# Side-chain swaps in a minibinder against CyaY

A tryptophan sits on a β-strand of our target, offering its broad indole ring to a binder, with isoleucines, glutamines and a few charged residues making up much of the surrounding site. The target is the iron-sulfur cluster assembly protein CyaY from Oceanospirillales, and our 73-residue minibinder lays two helices against it.

Target sequence: MNESQYHDLLDDLMVAIEDAIEDAELDIDYETAAGILTLTCNDNTKVILSRQTPILQLWLAAKSGGFHFDFDAEKKQWIADSNGEEFMVVLNRCLSGQYGETVELSV

Starting binder sequence: MSERLTRLESEFYDDAFSFQDVVFEFLMRLKKEKPELSFEEIKKLYRPYQNLQDNLINAFYDFQDELEELEKQ

Modelled complex:
Amino acid sequence: MNESQYHDLLDDLMVAIEDAIEDAELDIDYETAAGILTLTCNDNTKVILSRQTPILQLWLAAKSGGFHFDFDAEKKQWIADSNGEEFMVVLNRCLSGQYGETVELSV
Amino acid sequence: MSERLTRLESEFYDDAFSFQDVVFEFLMRLKKEKPELSFEEIKKLYRPYQNLQDNLINAFYDFQDELEELEKQ
């Protein structure tokens, strides 16, 4: 995967997450600045998605912890290097903890 | 949370991410100066900064919780 493909994948993922939040009508604000997507939950805590471009990873920073994802081209999924979990599974778990009720976004 | 605390929170995140840019610039320079380093070796060199980033954000969440408790008094 080259750097251009990496950014295209993350651009699409971040837009899809924003659209999913709108469709679910969640009280979660979102903002993208400098390639970083910041989600602000109803309790004013944040979940941050940041690009780790030199190593082609996606970083998820949440109250429950930090998670680092590699892209699996066969599965077309971002996979946590710590435990093998798919990115949306981890994101939904983190958001559910901070939002105070079950969050099940799909992209 | 008060508007003043919300702005303080945003400033901490901005500062944390500005440090990330410094590390990225160092890694890009290192790749150019040592092209024999593999991608895996670059990832190993970056891992301590990833751990620092994770710890910094976690510490900020703890700090934010403490400030919210103080505001309730």

Every structure and binding outcome here is computed, and none comes from an assay. Each design makes one swap in the running best, which at first is the starting binder.

## Design 1: p.Gln20Tyr

Gln20, on the binder's first helix, hydrogen-bonds to target Ser50 and Gln52. Introduced into the running best, p.Gln20Tyr produces a predicted loss in binding. The variant finds no reliable pose, so its contacts are unknown. The ring may be too bulky for this polar spot.

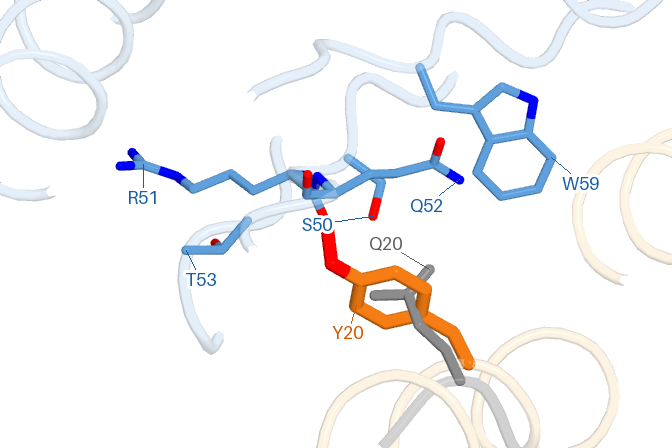
p.Gln20Tyr, with the old side chain in gray, the new one in orange, and target residues including Ser50 and Gln52 in blue. Here and below, any dashes link polar atoms that lie close in one sampled model; the text counts only contacts that most of the models share.

## Design 2: p.Lys43Tyr

On the second helix, binder Lys43 rests against target Ile55 and forms a salt bridge with Asp70. The p.Lys43Tyr variant is predicted to bind less tightly than the running best. Its placement is uncertain, but tyrosine cannot supply the positive charge, which probably matters.

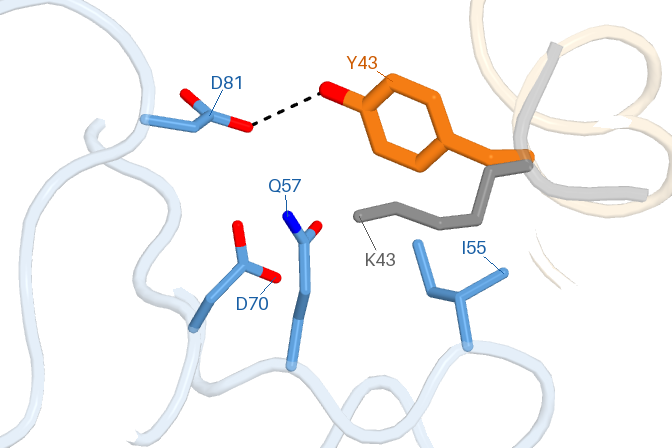
p.Lys43Tyr near target Ile55, Gln57, Asp70 and Asp81.

## Design 3: p.Lys43Met

Methionine now replaces the same lysine, the partner of target Ile55 and Asp70. In silico, the variant's affinity declines relative to the running best. Again, no dependable pose emerges. Methionine resembles lysine in shape but is uncharged, so both swaps point to the salt bridge as the likely loss.

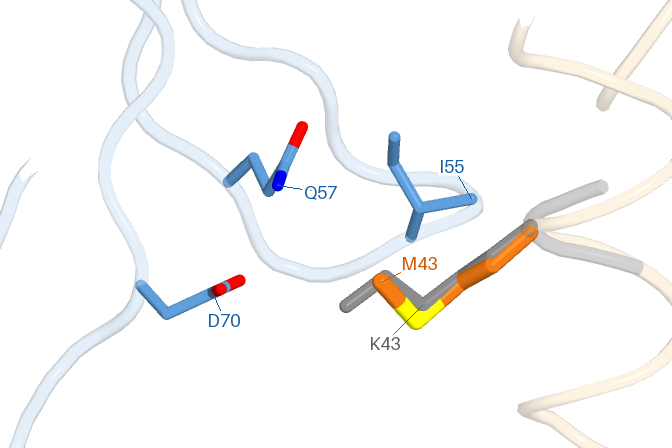
p.Lys43Met near target Ile55, Gln57 and Asp70.

## Design 4: p.Phe24Ser

Binder Phe24, on the first helix, leans on target Gln52 and Pro54. The short version for p.Phe24Ser: likely no change in predicted binding, so the starting binder stays. Ser24 keeps only the Pro54 contact, while target Gln52 trades hydrogen bonds with binder Gln20 and Tyr46 for ones with Gln50 and Gln53. The phenyl ring appears dispensable.

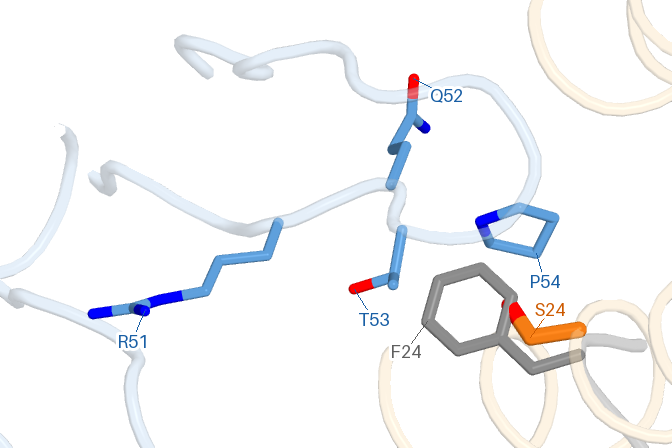
p.Phe24Ser beside target Arg51, Gln52, Thr53 and Pro54.

## Design 5: p.Tyr61Ile

Late in the second helix, binder Tyr61 lies against target Ala62 and Lys63 and hydrogen-bonds to the backbone of Lys46. I'd call p.Tyr61Ile a predicted loser for binding. The variant cannot be placed with confidence; a short, branched side chain may lack the reach and flat surface of the ring.

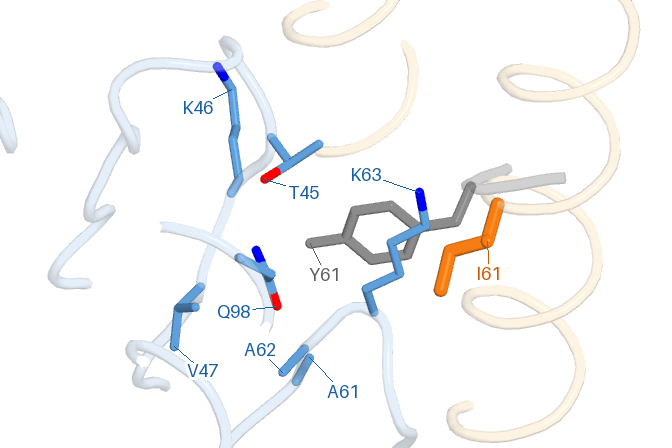
p.Tyr61Ile among target residues including Lys46, Ala62 and Lys63.

## Design 6: p.Phe24Asp

This swap puts a small acid in place of the binder ring that touches target Gln52 and Pro54. Introduced into the running best, p.Phe24Asp produces a large gain in predicted binding, and it is carried forward.

Asp24 still touches Pro54. Further along, binder Glu9 gains contact with target Thr45 and a hydrogen bond to the Lys46 backbone, and binder Tyr13 exchanges target Lys46 for Ala61. Binder Gln20 and Tyr46 each give up a hydrogen bond. Since serine is neutral here, removing bulk seems insufficient. The carboxylate may help, though it forms no salt bridge with the target that would explain how.

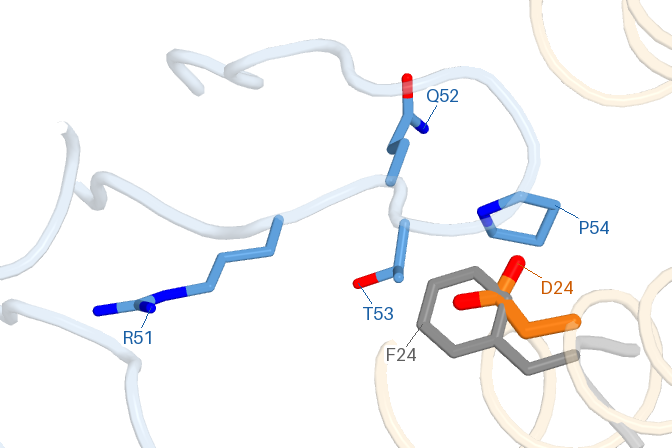
p.Phe24Asp beside target Arg51, Gln52, Thr53 and Pro54.

## Design 7: p.Gln20Arg

In the new running best, binder Gln20 hydrogen-bonds to target Gln52 and the backbone of Arg51. The modelled p.Gln20Arg complex binds far less tightly. Arg20 instead reaches target Ile36 and hydrogen-bonds to Ser50, while binder Glu9 loses its hold on target Thr45 and Lys46. Accommodating the longer side chain may shift the whole helix.

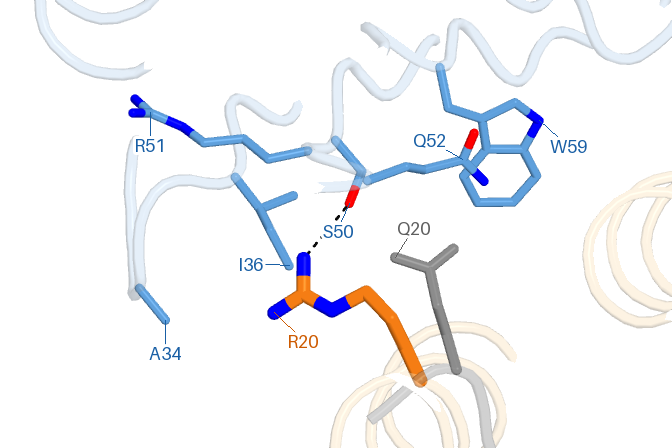
p.Gln20Arg with target residues including Ile36, Ser50, Arg51 and Gln52.

## Design 8: p.Tyr13Val

Tyr13, on the binder's first helix, covers target Ile48 and Ala61. The p.Tyr13Val variant's computed affinity falls far below the running best. Val13 reaches only Ile48, and binder Glu9 again loses its contacts. Valine is hydrophobic, but probably too short to span this patch.

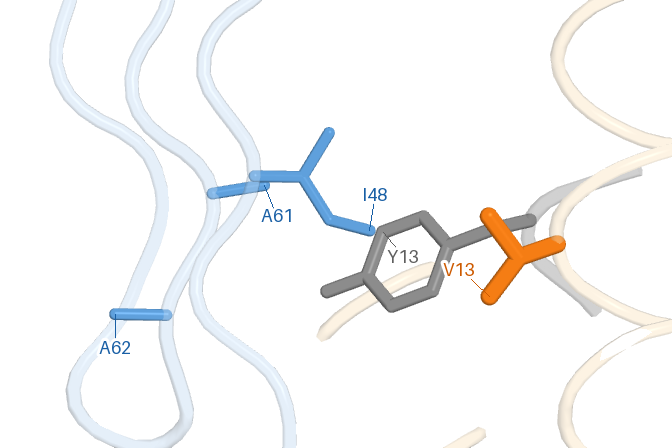
p.Tyr13Val facing target Ile48, Ala61 and Ala62.

## Design 9: p.Gln20Tyr

With Asp24 now present, tyrosine replaces the binder glutamine that bonds to target Gln52 and the Arg51 backbone. The short version: much worse predicted binding. Tyr20 makes no lasting contact with the target. All the swaps at this position suggest that glutamine's compact amide fits where larger groups do not.

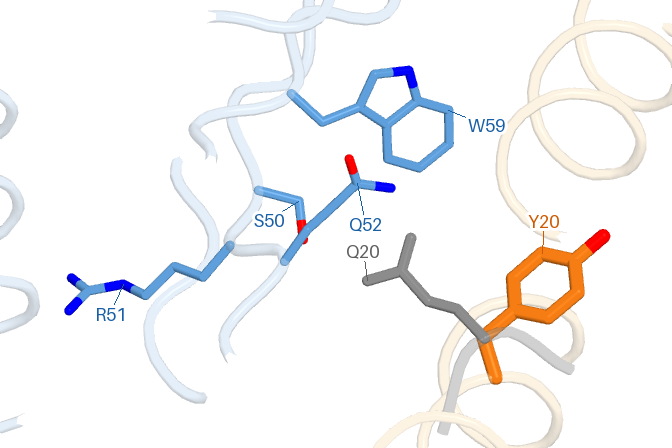
p.Gln20Tyr near target Ser50, Arg51, Gln52 and Trp59.

## Design 10: p.Tyr46Lys

Binder Tyr46, on the second helix, sits against target Gln52 and Ile55. I'd call p.Tyr46Lys a loser for predicted binding, by a wide margin. Lys46 retains Ile55 but misses Gln52, and binder Glu9 and Tyr13 lose some contacts too. A flexible, charged chain seems a poor substitute for a broad ring.

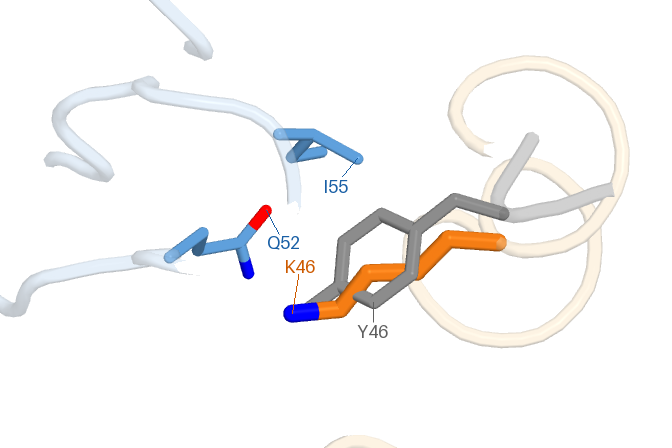
p.Tyr46Lys next to target Gln52 and Ile55.

## Design 11: p.Tyr61Leu

Binder Tyr61 currently rests on target Ala62 and Lys63. Introduced into the running best, p.Tyr61Leu produces a large loss in computed binding. Leu61 only grazes those residues. With isoleucine also falling short, the position appears to need tyrosine's size or shape beyond simple hydrophobicity.

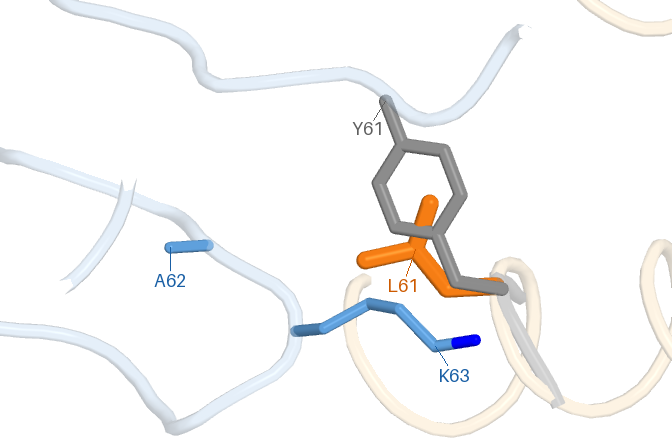
p.Tyr61Leu by target Ala62 and Lys63, with the old binder overlaid on the new pose.

## Design 12: p.Glu9Gln

Early in the first helix, binder Glu9 touches target Thr45 and Lys46 and hydrogen-bonds to the latter's backbone. The p.Glu9Gln variant is expected to bind far less tightly than the running best. Gln9 still touches Lys46 but loses Thr45 and the hydrogen bond. The side chains are similar in size, so the likely difference is the carboxylate, a stronger acceptor that also complements the lysine's charge.

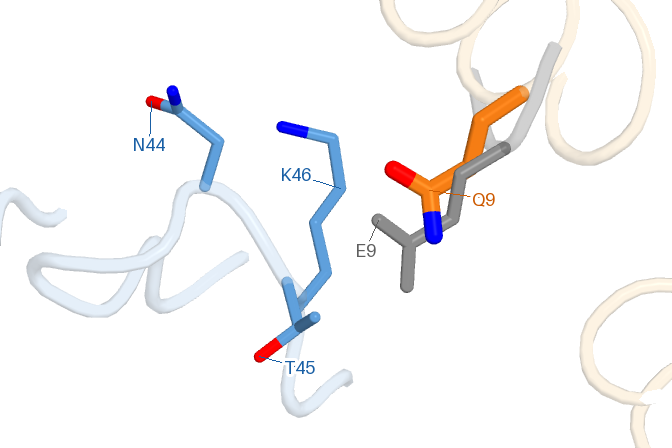
p.Glu9Gln alongside target Asn44, Thr45 and Lys46.

## Design 13: p.Phe17Leu

Binder Phe17, midway along the first helix, presses on target Ile36, Ile48, Ser50 and Trp59. In silico, the p.Phe17Leu variant's affinity improves greatly, and it becomes the running best.

Leu17 keeps just Ile36 and Trp59, while binder Asp54 gains contact with target Gly66. The contacts alone don't explain so large a gain. Perhaps the smaller side chain stays hydrophobic while letting the helices settle more comfortably on the sheet.

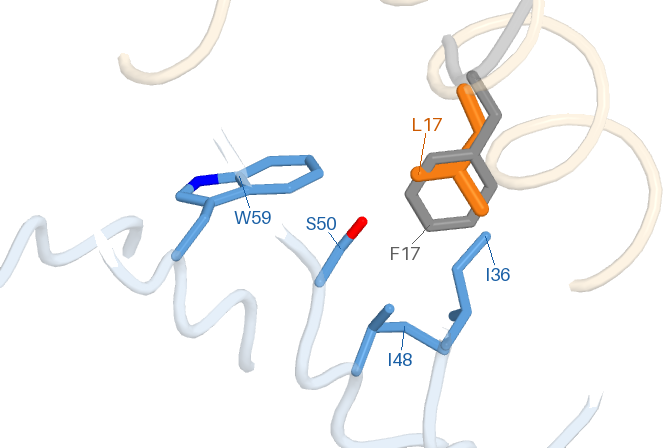
p.Phe17Leu facing target Ile36, Ile48, Ser50 and Trp59.

## Design 14: p.Arg47Lys

Binder Arg47, on the second helix, forms a salt bridge with target Asp81. The short version for p.Arg47Lys: likely no change in computed binding, and arginine stays. Lys47 finds no stable partner, which suggests that this bridge adds little, or that a nearby positive charge is enough.

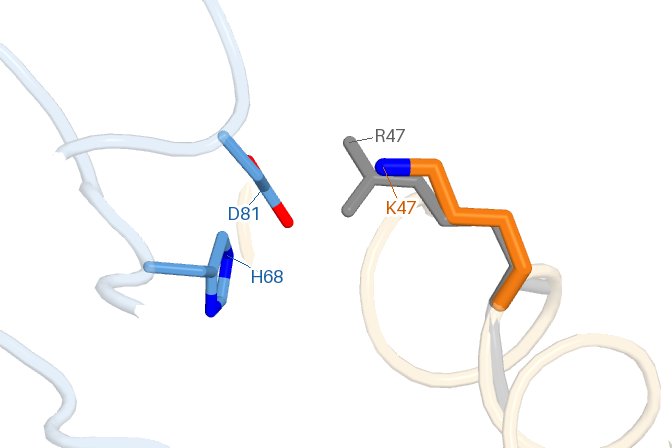
p.Arg47Lys near target His68 and Asp81.

## Design 15: p.Gln53Met

On the same helix, binder Gln53 lies on target Trp59 and hydrogen-bonds to Gln52. I'd call p.Gln53Met neutral for predicted binding, so it is not kept. Met53 holds on to Trp59 without the hydrogen bond, and binder Asp54 adds packing against target His68. A more hydrophobic contact may offset the lost polar one.

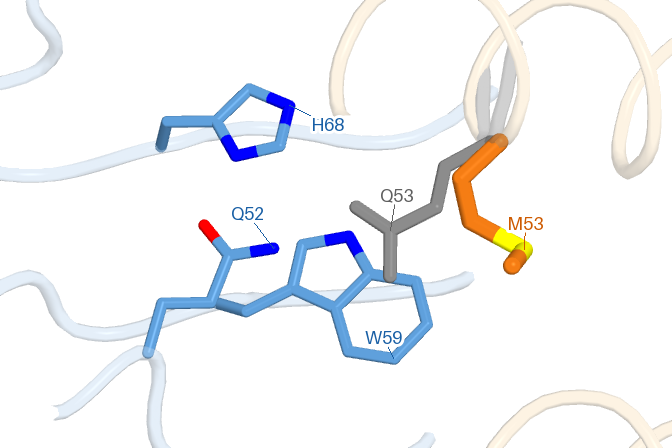
p.Gln53Met among target Gln52, Trp59 and His68.

## Design 16: p.Pro35Gly

Pro35 lies in the loop between the binder's helices and has no persistent target contact. Introduced into the running best, p.Pro35Gly produces a predicted loss in binding. Gly35 has no steady partner either. Binder Ile42 and Tyr46 gain contact with target Pro54, but binder Lys31 loses its hydrogen bond to that residue's backbone. A more flexible loop may position the helices less well.

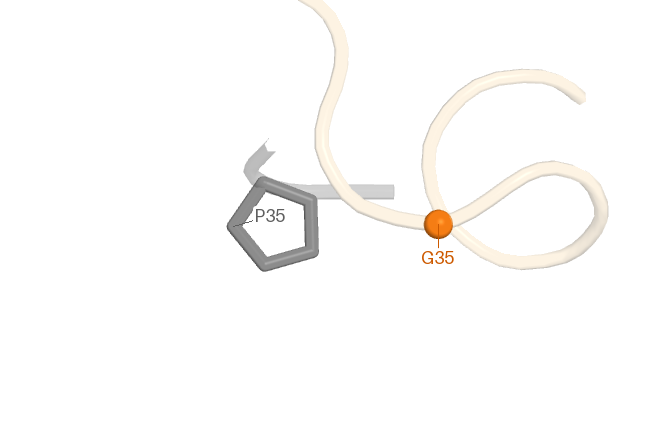
p.Pro35Gly, with the old binder overlaid on the new pose and no target residue near enough to draw.

## The overall best design

The best design carries p.Phe17Leu and p.Phe24Asp. It is predicted to bind far better than the starting binder, and its interface is modelled with confidence.

Final binder sequence: MSERLTRLESEFYDDALSFQDVVDEFLMRLKKEKPELSFEEIKKLYRPYQNLQDNLINAFYDFQDELEELEKQ

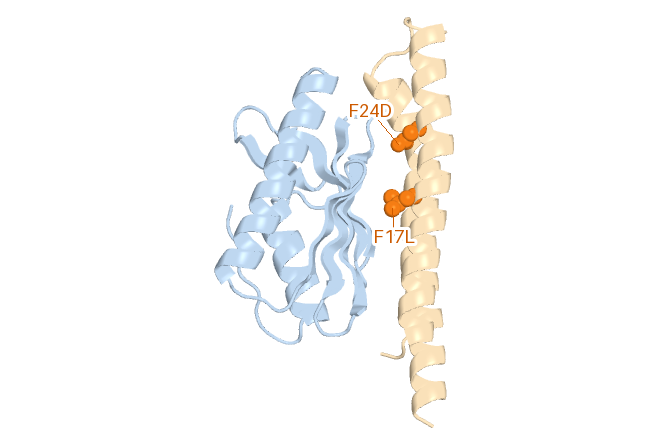
The final complex, with the target in pale blue, the binder in pale orange, and the changed side chains, Leu17 and Asp24, as orange spheres.

## What CyaY wants from a binder

Around target Trp59, the predictions favor moderately sized side chains: leucine over phenylalanine at binder position 17, and either glutamine or methionine at 53. Binder Ile57 also covers the indole but is untested. Beside target Pro54, they favor aspartate at 24 over phenylalanine or serine.

The favored polar contacts join binder Glu9 to the target's Lys46 backbone, binder Gln20 to target Arg51 and Gln52, and binder Lys43 to target Asp70. Position 47 accepts either arginine or lysine. For broad packing, the binder's tyrosines at 13, 46 and 61 outperform every replacement tried.

The predictions argue against enlarging binder Gln20, removing the charge from Glu9 or Lys43, trading those tyrosines for non-aromatic side chains, or putting glycine in place of the loop's Pro35.